Biochemist: The target is ribosomal protein L7Ae/L30e/S12e/Gadd45 from Halanaerobium: MLSDKSGADLLVGSRQSLKAIANNQVKMIFLAKDIDQPLKKEIFEAVNNNNIPFKIVKDKNELGRICGIDVSAASAVLLK

The starting design is a 73-residue minibinder: SEEDRAEMEEELEINKEEYIDLHGILIEKEREELAAASSGEERRRIRALYRERKRALRANYENLVREIREAYQ

Modelled complex:
């Protein structure tokens, strides 16, 4: 589980990730490589504009699995 | 082992492909902002901003490559 590895709180999902970025609450973010391009552009621009470190996961299914949920995930953030 | 090296190379390739894609996004966005710019000062600001954005992207990528290689030692 990502939260177990880091000791930080985990927030999963693209909308939740964008909100956390906007609120300056993000320590780092995980992005699935297969995110739809419009969504990838939106999330990446937010991440890059705020100098947030990020890691790439091969696909949404893998990211969901790593986060310990039973559905796919486009992004997940570790909170400050 | 040979399986560990193959896994490492696959992960490196996934990250390299994504770096290229994200870099392309920055190139496209910079072109759009420059096309909309109305002055030399604004164009200089845009170029400086995207230079820093490209630098940040490359730094993140180089860190990921380092972490991946270390994980398979």
């Amino acid at each position: 589980m990502l939260s177990d590895k880091s000791g930080a709180d985990l927030l999963v999902g693209s909308r939740q990730s964008l909100k956390a970025i906007a609120n300056n609450q993000v320590k780092m973010i995980f992005l699935a490589k297969d995110i739809d391009q419009p969504l990838k552009k939106e999330i990446f621009e937010a991440v890059n504009n705020n100098n947030i470190p990020f890691k790439i996961v091969k696909d949404k299914n893998e990211l969901g699995r790593i986060c310990g949920i039973d559905v796919s995930a486009a992004s997940a953030v570790l909170l400050k | 082992s040979e399986e560990d090296r193959a896994e490492m190379e696959e992960e490196l390739e996934i990250n390299k492909e994504e770096y290229i894609d994200l870099h392309g996004i920055l190139i496209e966005k910079e072109r759009e902002e420059l096309a909309a710019a109305s002055s030399g000062e604004e164009r200089r600001r845009i170029r400086a901003l995207y230079r820093e954005r490209k630098r940040a992207l490359r730094a993140n990528y180089e860190n990921l490559v380092r972490e991946i290689r270390e994980a398979y030692q």

What does the site look like?

Structural biologist: The target offers a hydrophobic patch, F44, F54 and I56, bordered by K33, K40, K41, K55 and K58. The binder's first helix sets L22 and L26 on that patch and meets the lysines with acidic side chains. Its second helix reaches target N48, N49, F54 and K55. The structures, and the verdict on whether each change helps, harms or leaves binding alone, are computed rather than measured.

Biochemist: Call the best design so far the baseline, with each mutant built on it and compared with it. N60M: keep or toss, binding-wise?

Structural biologist: Toss; predicted binding is far worse. Binder N60, in the second helix, rests against target F54 and hydrogen-bonds to its backbone. Methionine cannot replace that bond, which may be why no reliable bound arrangement emerges.

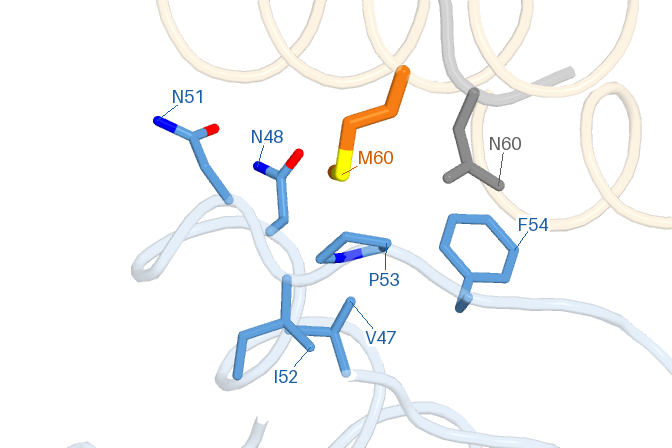
N60M beside target N48, P53 and F54, with the old side chain gray, the new one orange and target residues blue. Here and below, any dashes link polar atoms that lie close in one sampled model; the discussion ignores those that don't recur across predictions.

Biochemist: Which direction does binding move with E28Q+R53Q?

Structural biologist: Sharply downward, in the prediction. Binder E28 forms a salt bridge with target K41, while R53, on the other helix, hydrogen-bonds to target N48 and N49. With both charges gone, the binder's placement becomes uncertain, and neither change can be blamed alone.

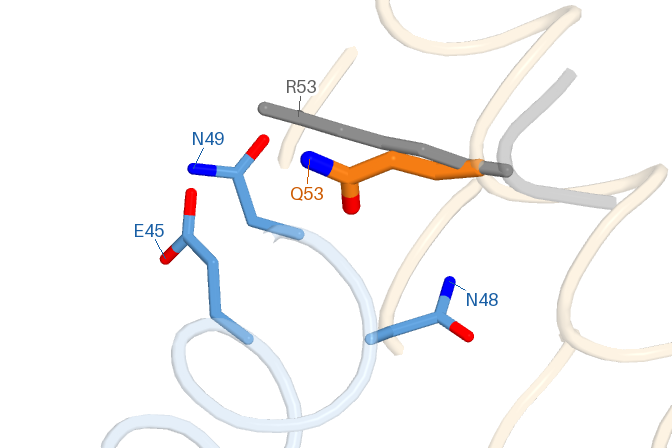
R53Q near target E45, N48 and N49.

Biochemist: Does the E17W mutant still hold onto the target as well as before?

Structural biologist: No, it is predicted to hold on far less well. E17, in the binder's first helix, lies against target K33 and pairs with its charge. Tryptophan is bulky and neutral, and either property could explain why the mutant has no dependable docking position.

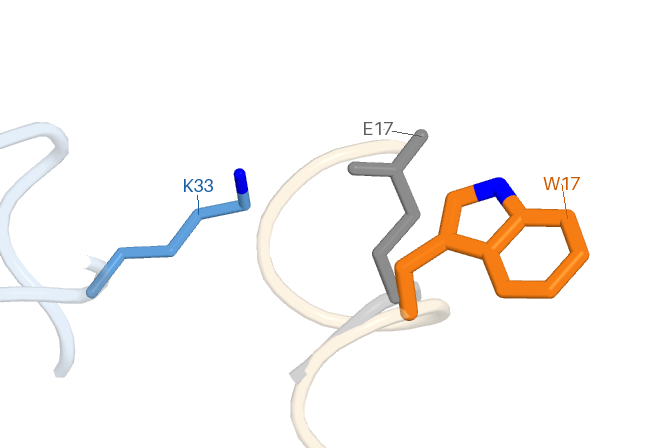
E17W beside target K33.

Biochemist: Keep or toss E28W+E67I?

Structural biologist: Toss; computed binding falls steeply. Binder E28 and E67 pair with target K41 and K55, one from each helix. Hydrophobic replacements can make neither salt bridge, a plausible reason the complex is no longer well defined.

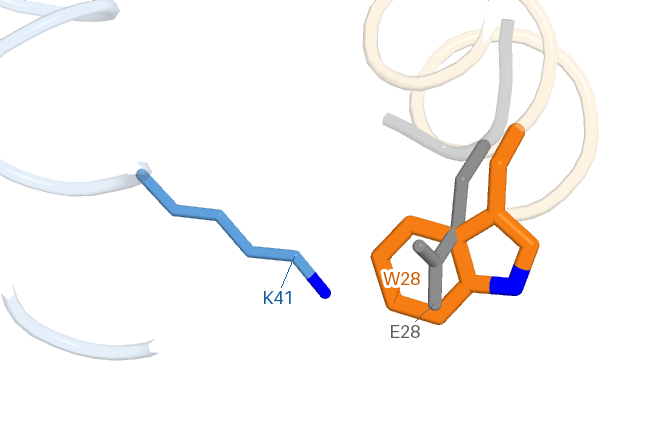
E28W beside target K41.

Biochemist: Which way does binding go with E17D+N60R?

Structural biologist: Far downward, by prediction, with no trustworthy placement. Aspartate keeps the charge but shortens the reach toward target K33, and arginine puts a long cation where asparagine bonded to target F54's backbone. Either could be responsible.

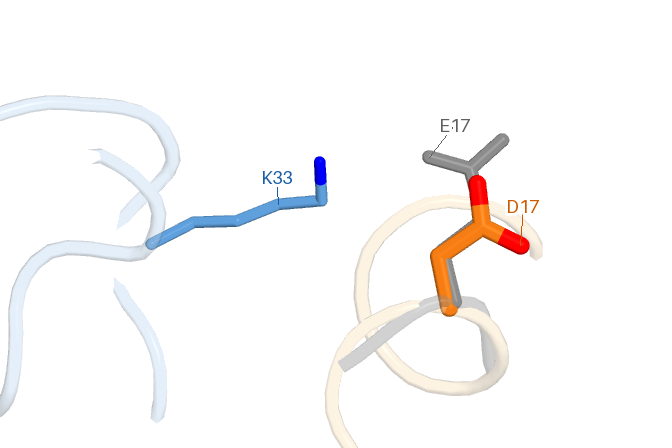
E17D near target K33, with the mutant laid onto the baseline's pose.

Biochemist: Does L22F hold on as well as the baseline?

Structural biologist: No, its modelled grip is weaker. Binder L22 sits among target K40, F44 and F54. Phenylalanine keeps those neighbors and adds target I56, while binder I25 gains target F44. The contacts don't explain the decline; perhaps the rigid ring fits less comfortably than leucine.

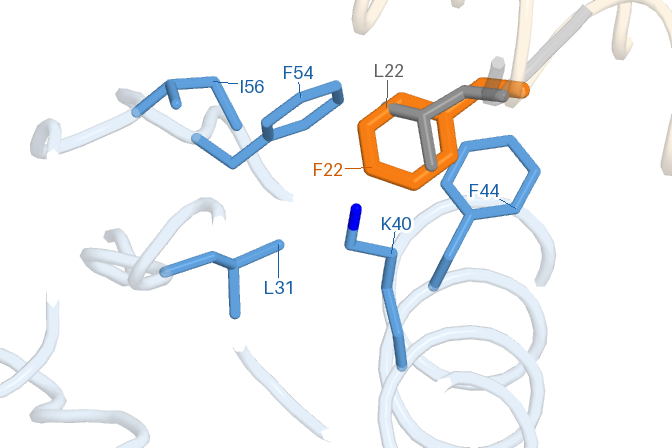
L22F among target K40, F44, F54 and I56.

Biochemist: I14W: keep or toss?

Structural biologist: Toss; expected binding is much worse. Binder I14, in the first helix, touches target K33 and K58. Tryptophan also reaches target I56 and V57, and binder I25 gains target F44, but binder L22 loses target K40. The large ring may shift the helix, so more contact need not mean a better fit.

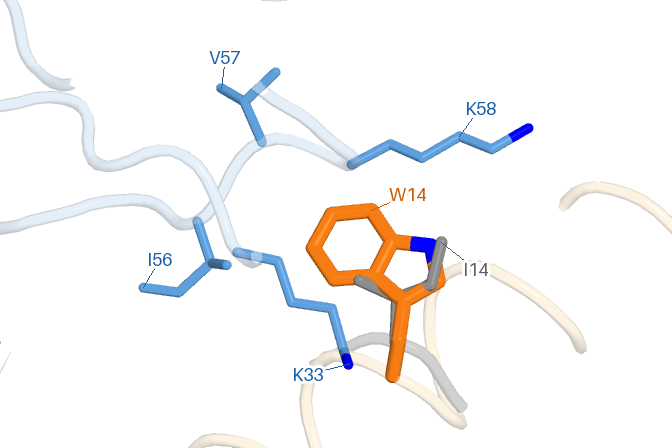
I14W among target K33, I56, V57 and K58.

Biochemist: Where does binding move with E18N+E67Q?

Structural biologist: Downward, as computed. At binder position 18, a salt bridge to target K40 becomes a hydrogen bond, and contact with target K33 goes. Binder Q67 gives up the bridge to target K55 and only grazes target M28. Other contacts rearrange, including a new bridge from binder E11 to target K55, apparently without making up the loss.

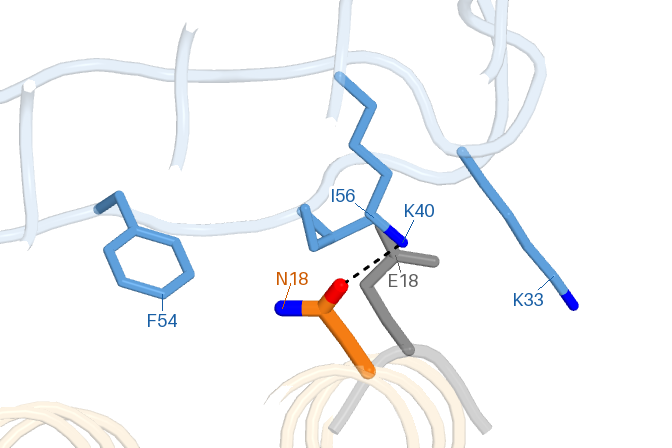
E18N among target K33, K40, F54 and I56.

Biochemist: Does E41R+R45E hold onto the target as well as before?

Structural biologist: Yes, and even better, the prediction says, so this becomes the baseline. Both positions are in the binder's second helix, and neither makes lasting target contact before or after. The contacts offer no explanation, though an effect on the binder's own fold is possible.

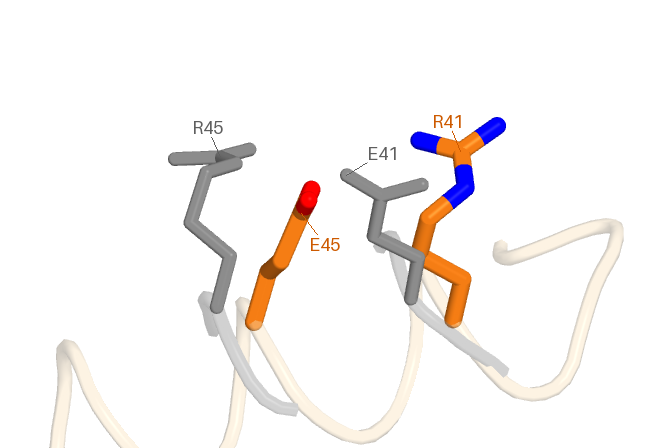
E41R+R45E on the binder, with no target residue close enough to draw.

Biochemist: Keep or toss K29A+L64Q, binding-wise?

Structural biologist: Either; predicted binding is about the same, and the baseline stays. Alanine loses the salt bridge to target E45, while glutamine lies against target K55 as leucine did. Binder L57 leaves target F54 but gains a backbone hydrogen bond to target N48, and binder I25 picks up target F44. Gains and losses may cancel.

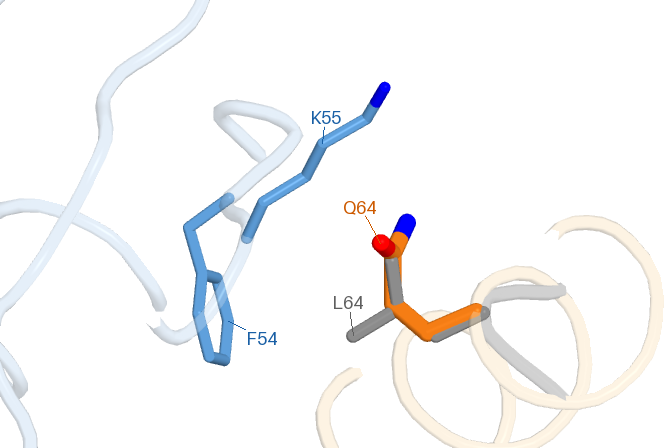
L64Q beside target F54 and K55.

Biochemist: Which direction with N15M+I25V?

Structural biologist: Steeply downward in the model, which cannot place the binder reliably. In the baseline's first helix, N15 only brushes target I56, while I25 leans on target K40 and K41. Valine may fall short of those lysines' carbon chains, or methionine may crowd its surroundings.

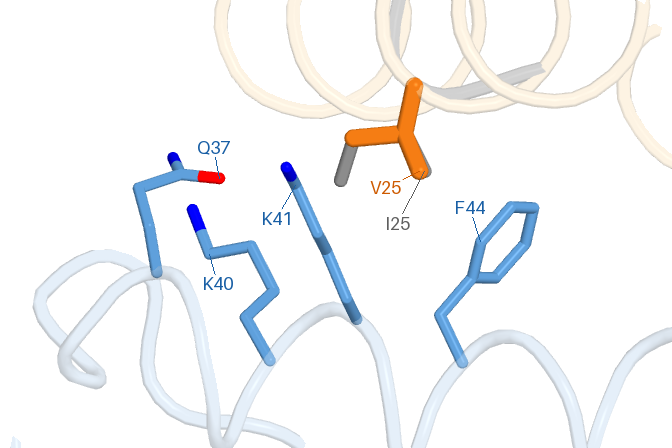
I25V near target Q37, K40, K41 and F44, overlaid on the baseline's pose.

Biochemist: Does N15V+E45R hold on as well?

Structural biologist: No, it is expected to hold on far less well, and its docking is uncertain. Valine, a poor helix former, goes in beside target I56. Binder position 45, which lacks steady target contact, returns to arginine, undoing half the earlier charge swap. Their effects can't be separated.

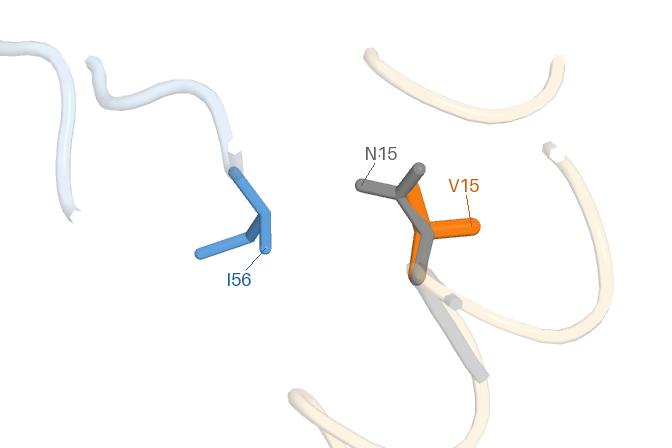
N15V near target I56, overlaid on the baseline's pose.

Biochemist: N15V+E18M: keep or toss?

Structural biologist: Toss; modelled binding is far worse, with no convincing complex. Binder E18 nestles against target K33, K40 and I56 and forms a salt bridge with that K40. Methionine might mimic the packing but not the charge. N15V comes along again, so it may share the blame.

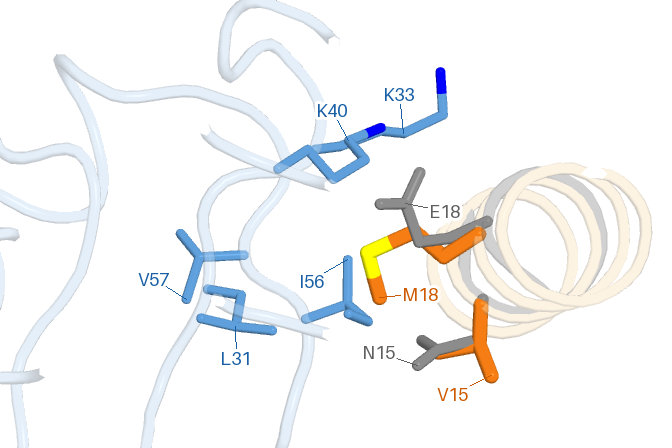
N15V+E18M near target K33, K40 and I56, overlaid on the baseline's pose.

Biochemist: Which way does L26V+E28D move binding?

Structural biologist: Downward, by prediction. Binder V26 still touches target F44, but D28 no longer bridges to target K41, suggesting that the same charge on a shorter arm falls short. Binder K29 also loses its bridge to target E45. The smaller valine may contribute too.

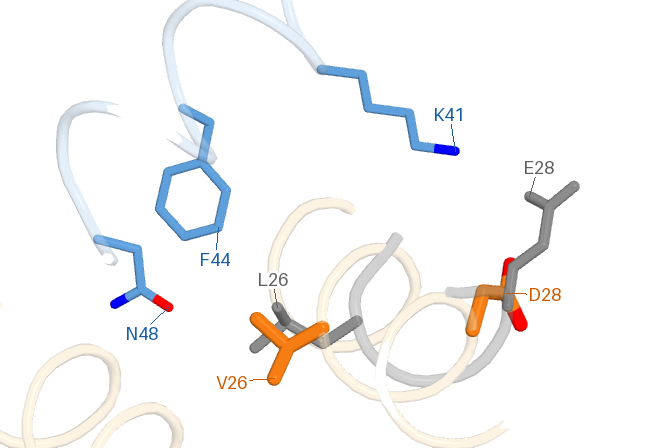
L26V+E28D near target K41, F44 and N48.

Biochemist: Does E13R+K29R hold on as well as the baseline?

Structural biologist: Yes, and even better, as computed; both changes carry forward. Binder R29 keeps lysine's packing and salt bridge with target E45, while position 13, earlier in that helix, has no stable target contact either way. With the contacts unchanged, the source of the gain is unclear.

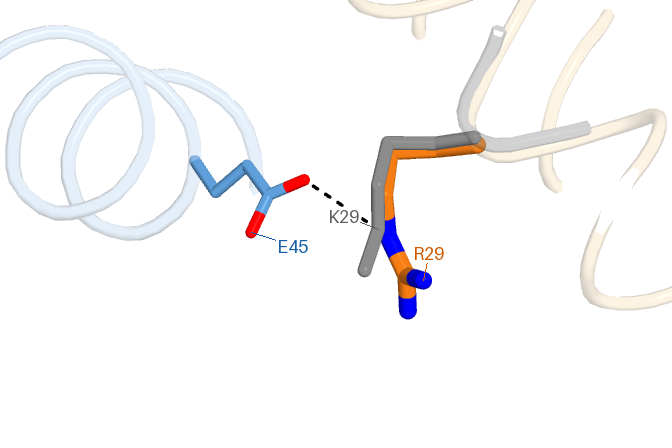
K29R beside target E45.

Biochemist: Keep or toss E17K+E28G?

Structural biologist: Toss; predicted binding drops a long way. The salt bridges to target K33 and K41 vanish, and neighboring contacts with target Q37, K40 and K58 go too. The new lysine may be repelled by target K33, and glycine may loosen the helix.

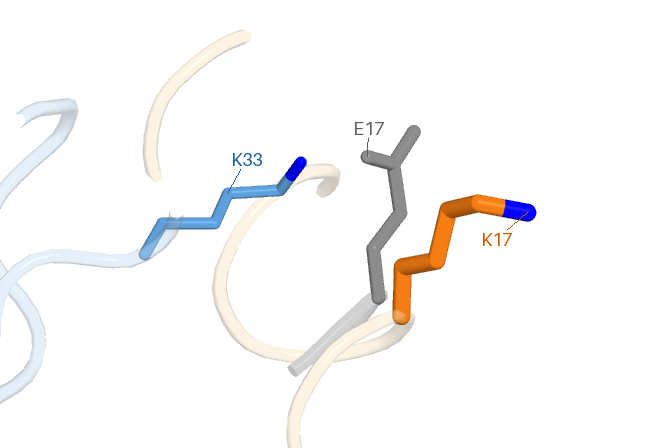
E17K beside target K33.

Biochemist: Which direction does binding move with Y50M?

Structural biologist: Upward, in the prediction, making this the baseline. Neither residue at this second-helix position steadily touches the target, yet the first helix's contacts shift. Binder I25 reaches target E45, and binder E32 gains a salt bridge with target K41. Binder R29 loses its packing on target E45 and approaches the like-charged target K41. Methionine may let the helices settle differently.

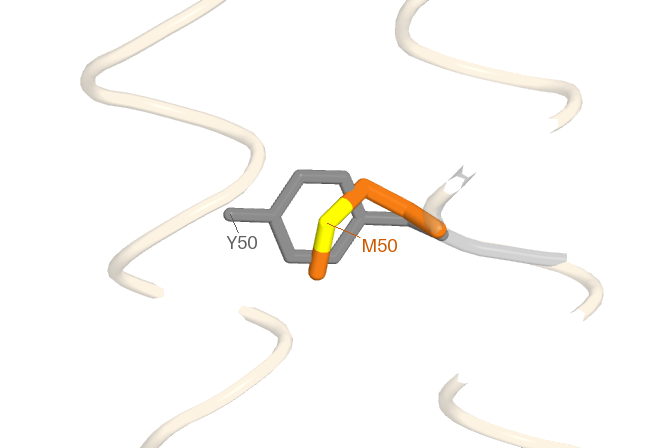
Y50M on the binder, with no target residue near enough to draw.

Biochemist: Does N15L+E17W still hold on as well?

Structural biologist: No, its computed hold is far weaker, with no settled position. Leucine replaces the asparagine skimming target I56, and tryptophan removes the bridge to target K33. E17W alone does similar damage to the starting design, so it is the likelier cause.

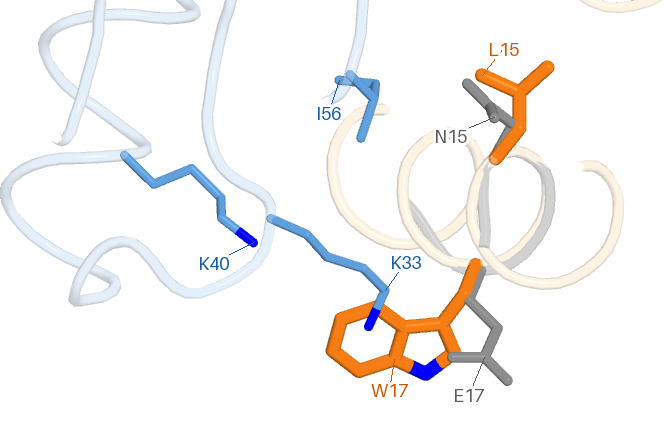
N15L+E17W near target K33, K40 and I56, overlaid on the baseline's pose.

Biochemist: N15Q+R29K: keep or toss?

Structural biologist: Toss; predicted binding worsens. Binder Q15 gains a hydrogen bond to target I56's backbone, but binder K29 hardly reaches target E45, where arginine made a salt bridge. Binder I14 trades target K33 for I56, and binder D21 and L22 lose target Q37 and K40 respectively. Those losses seem to outweigh the new bond.

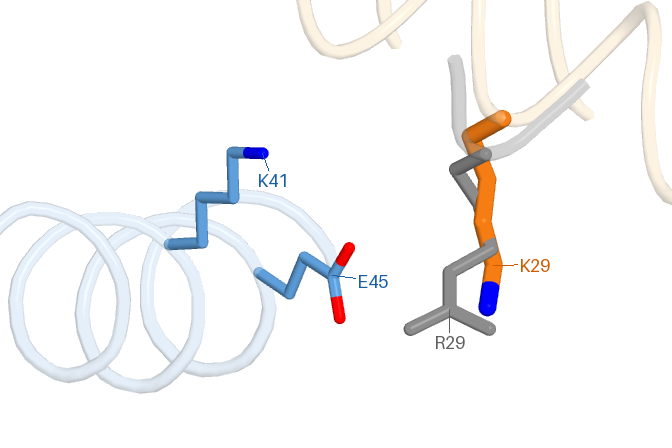
R29K near target K41 and E45.

Biochemist: Which design comes out best overall?

Structural biologist: The one carrying E13R+K29R+E41R+R45E+Y50M, which has a confidently modelled interface and is predicted to bind far better than the start: SEEDRAEMEEELRINKEEYIDLHGILIEREREELAAASSGRERREIRALMRERKRALRANYENLVREIREAYQ

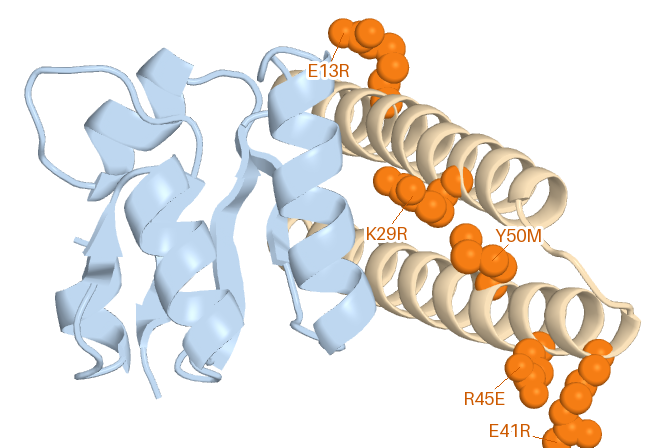
The final complex, with the target pale blue, the binder pale orange and side chains that differ from the start as orange spheres.

Biochemist: So what does this target want from a binder?

Structural biologist: The predictions favor a center of medium-sized aliphatic side chains, with binder L22, I25, L26 and L57 covering the patch at target F44 and F54, and I14 and L64 resting on lysines at its edges. Around that center they favor acids: binder E17 for target K33, E18 and D21 for target K40, E28 or E32 for target K41, and E67 for target K55. Binder N60 hydrogen-bonds to target F54's backbone, and binder R53 to target N48 and N49. Binder R29 pairs with target E45, though positions 29 and 64 tolerate one joint substitution.

They disfavor large aromatics at binder positions 14, 17 and 22, and replacing N60. Every mutant that neutralizes, reverses or shortens an interface glutamate also fares worse, as does every one altering N15, although nearly all of that evidence comes from paired changes. Each predicted gain involves positions without steady target contact, so the favored course is to preserve the interface chemistry and vary the residues around it.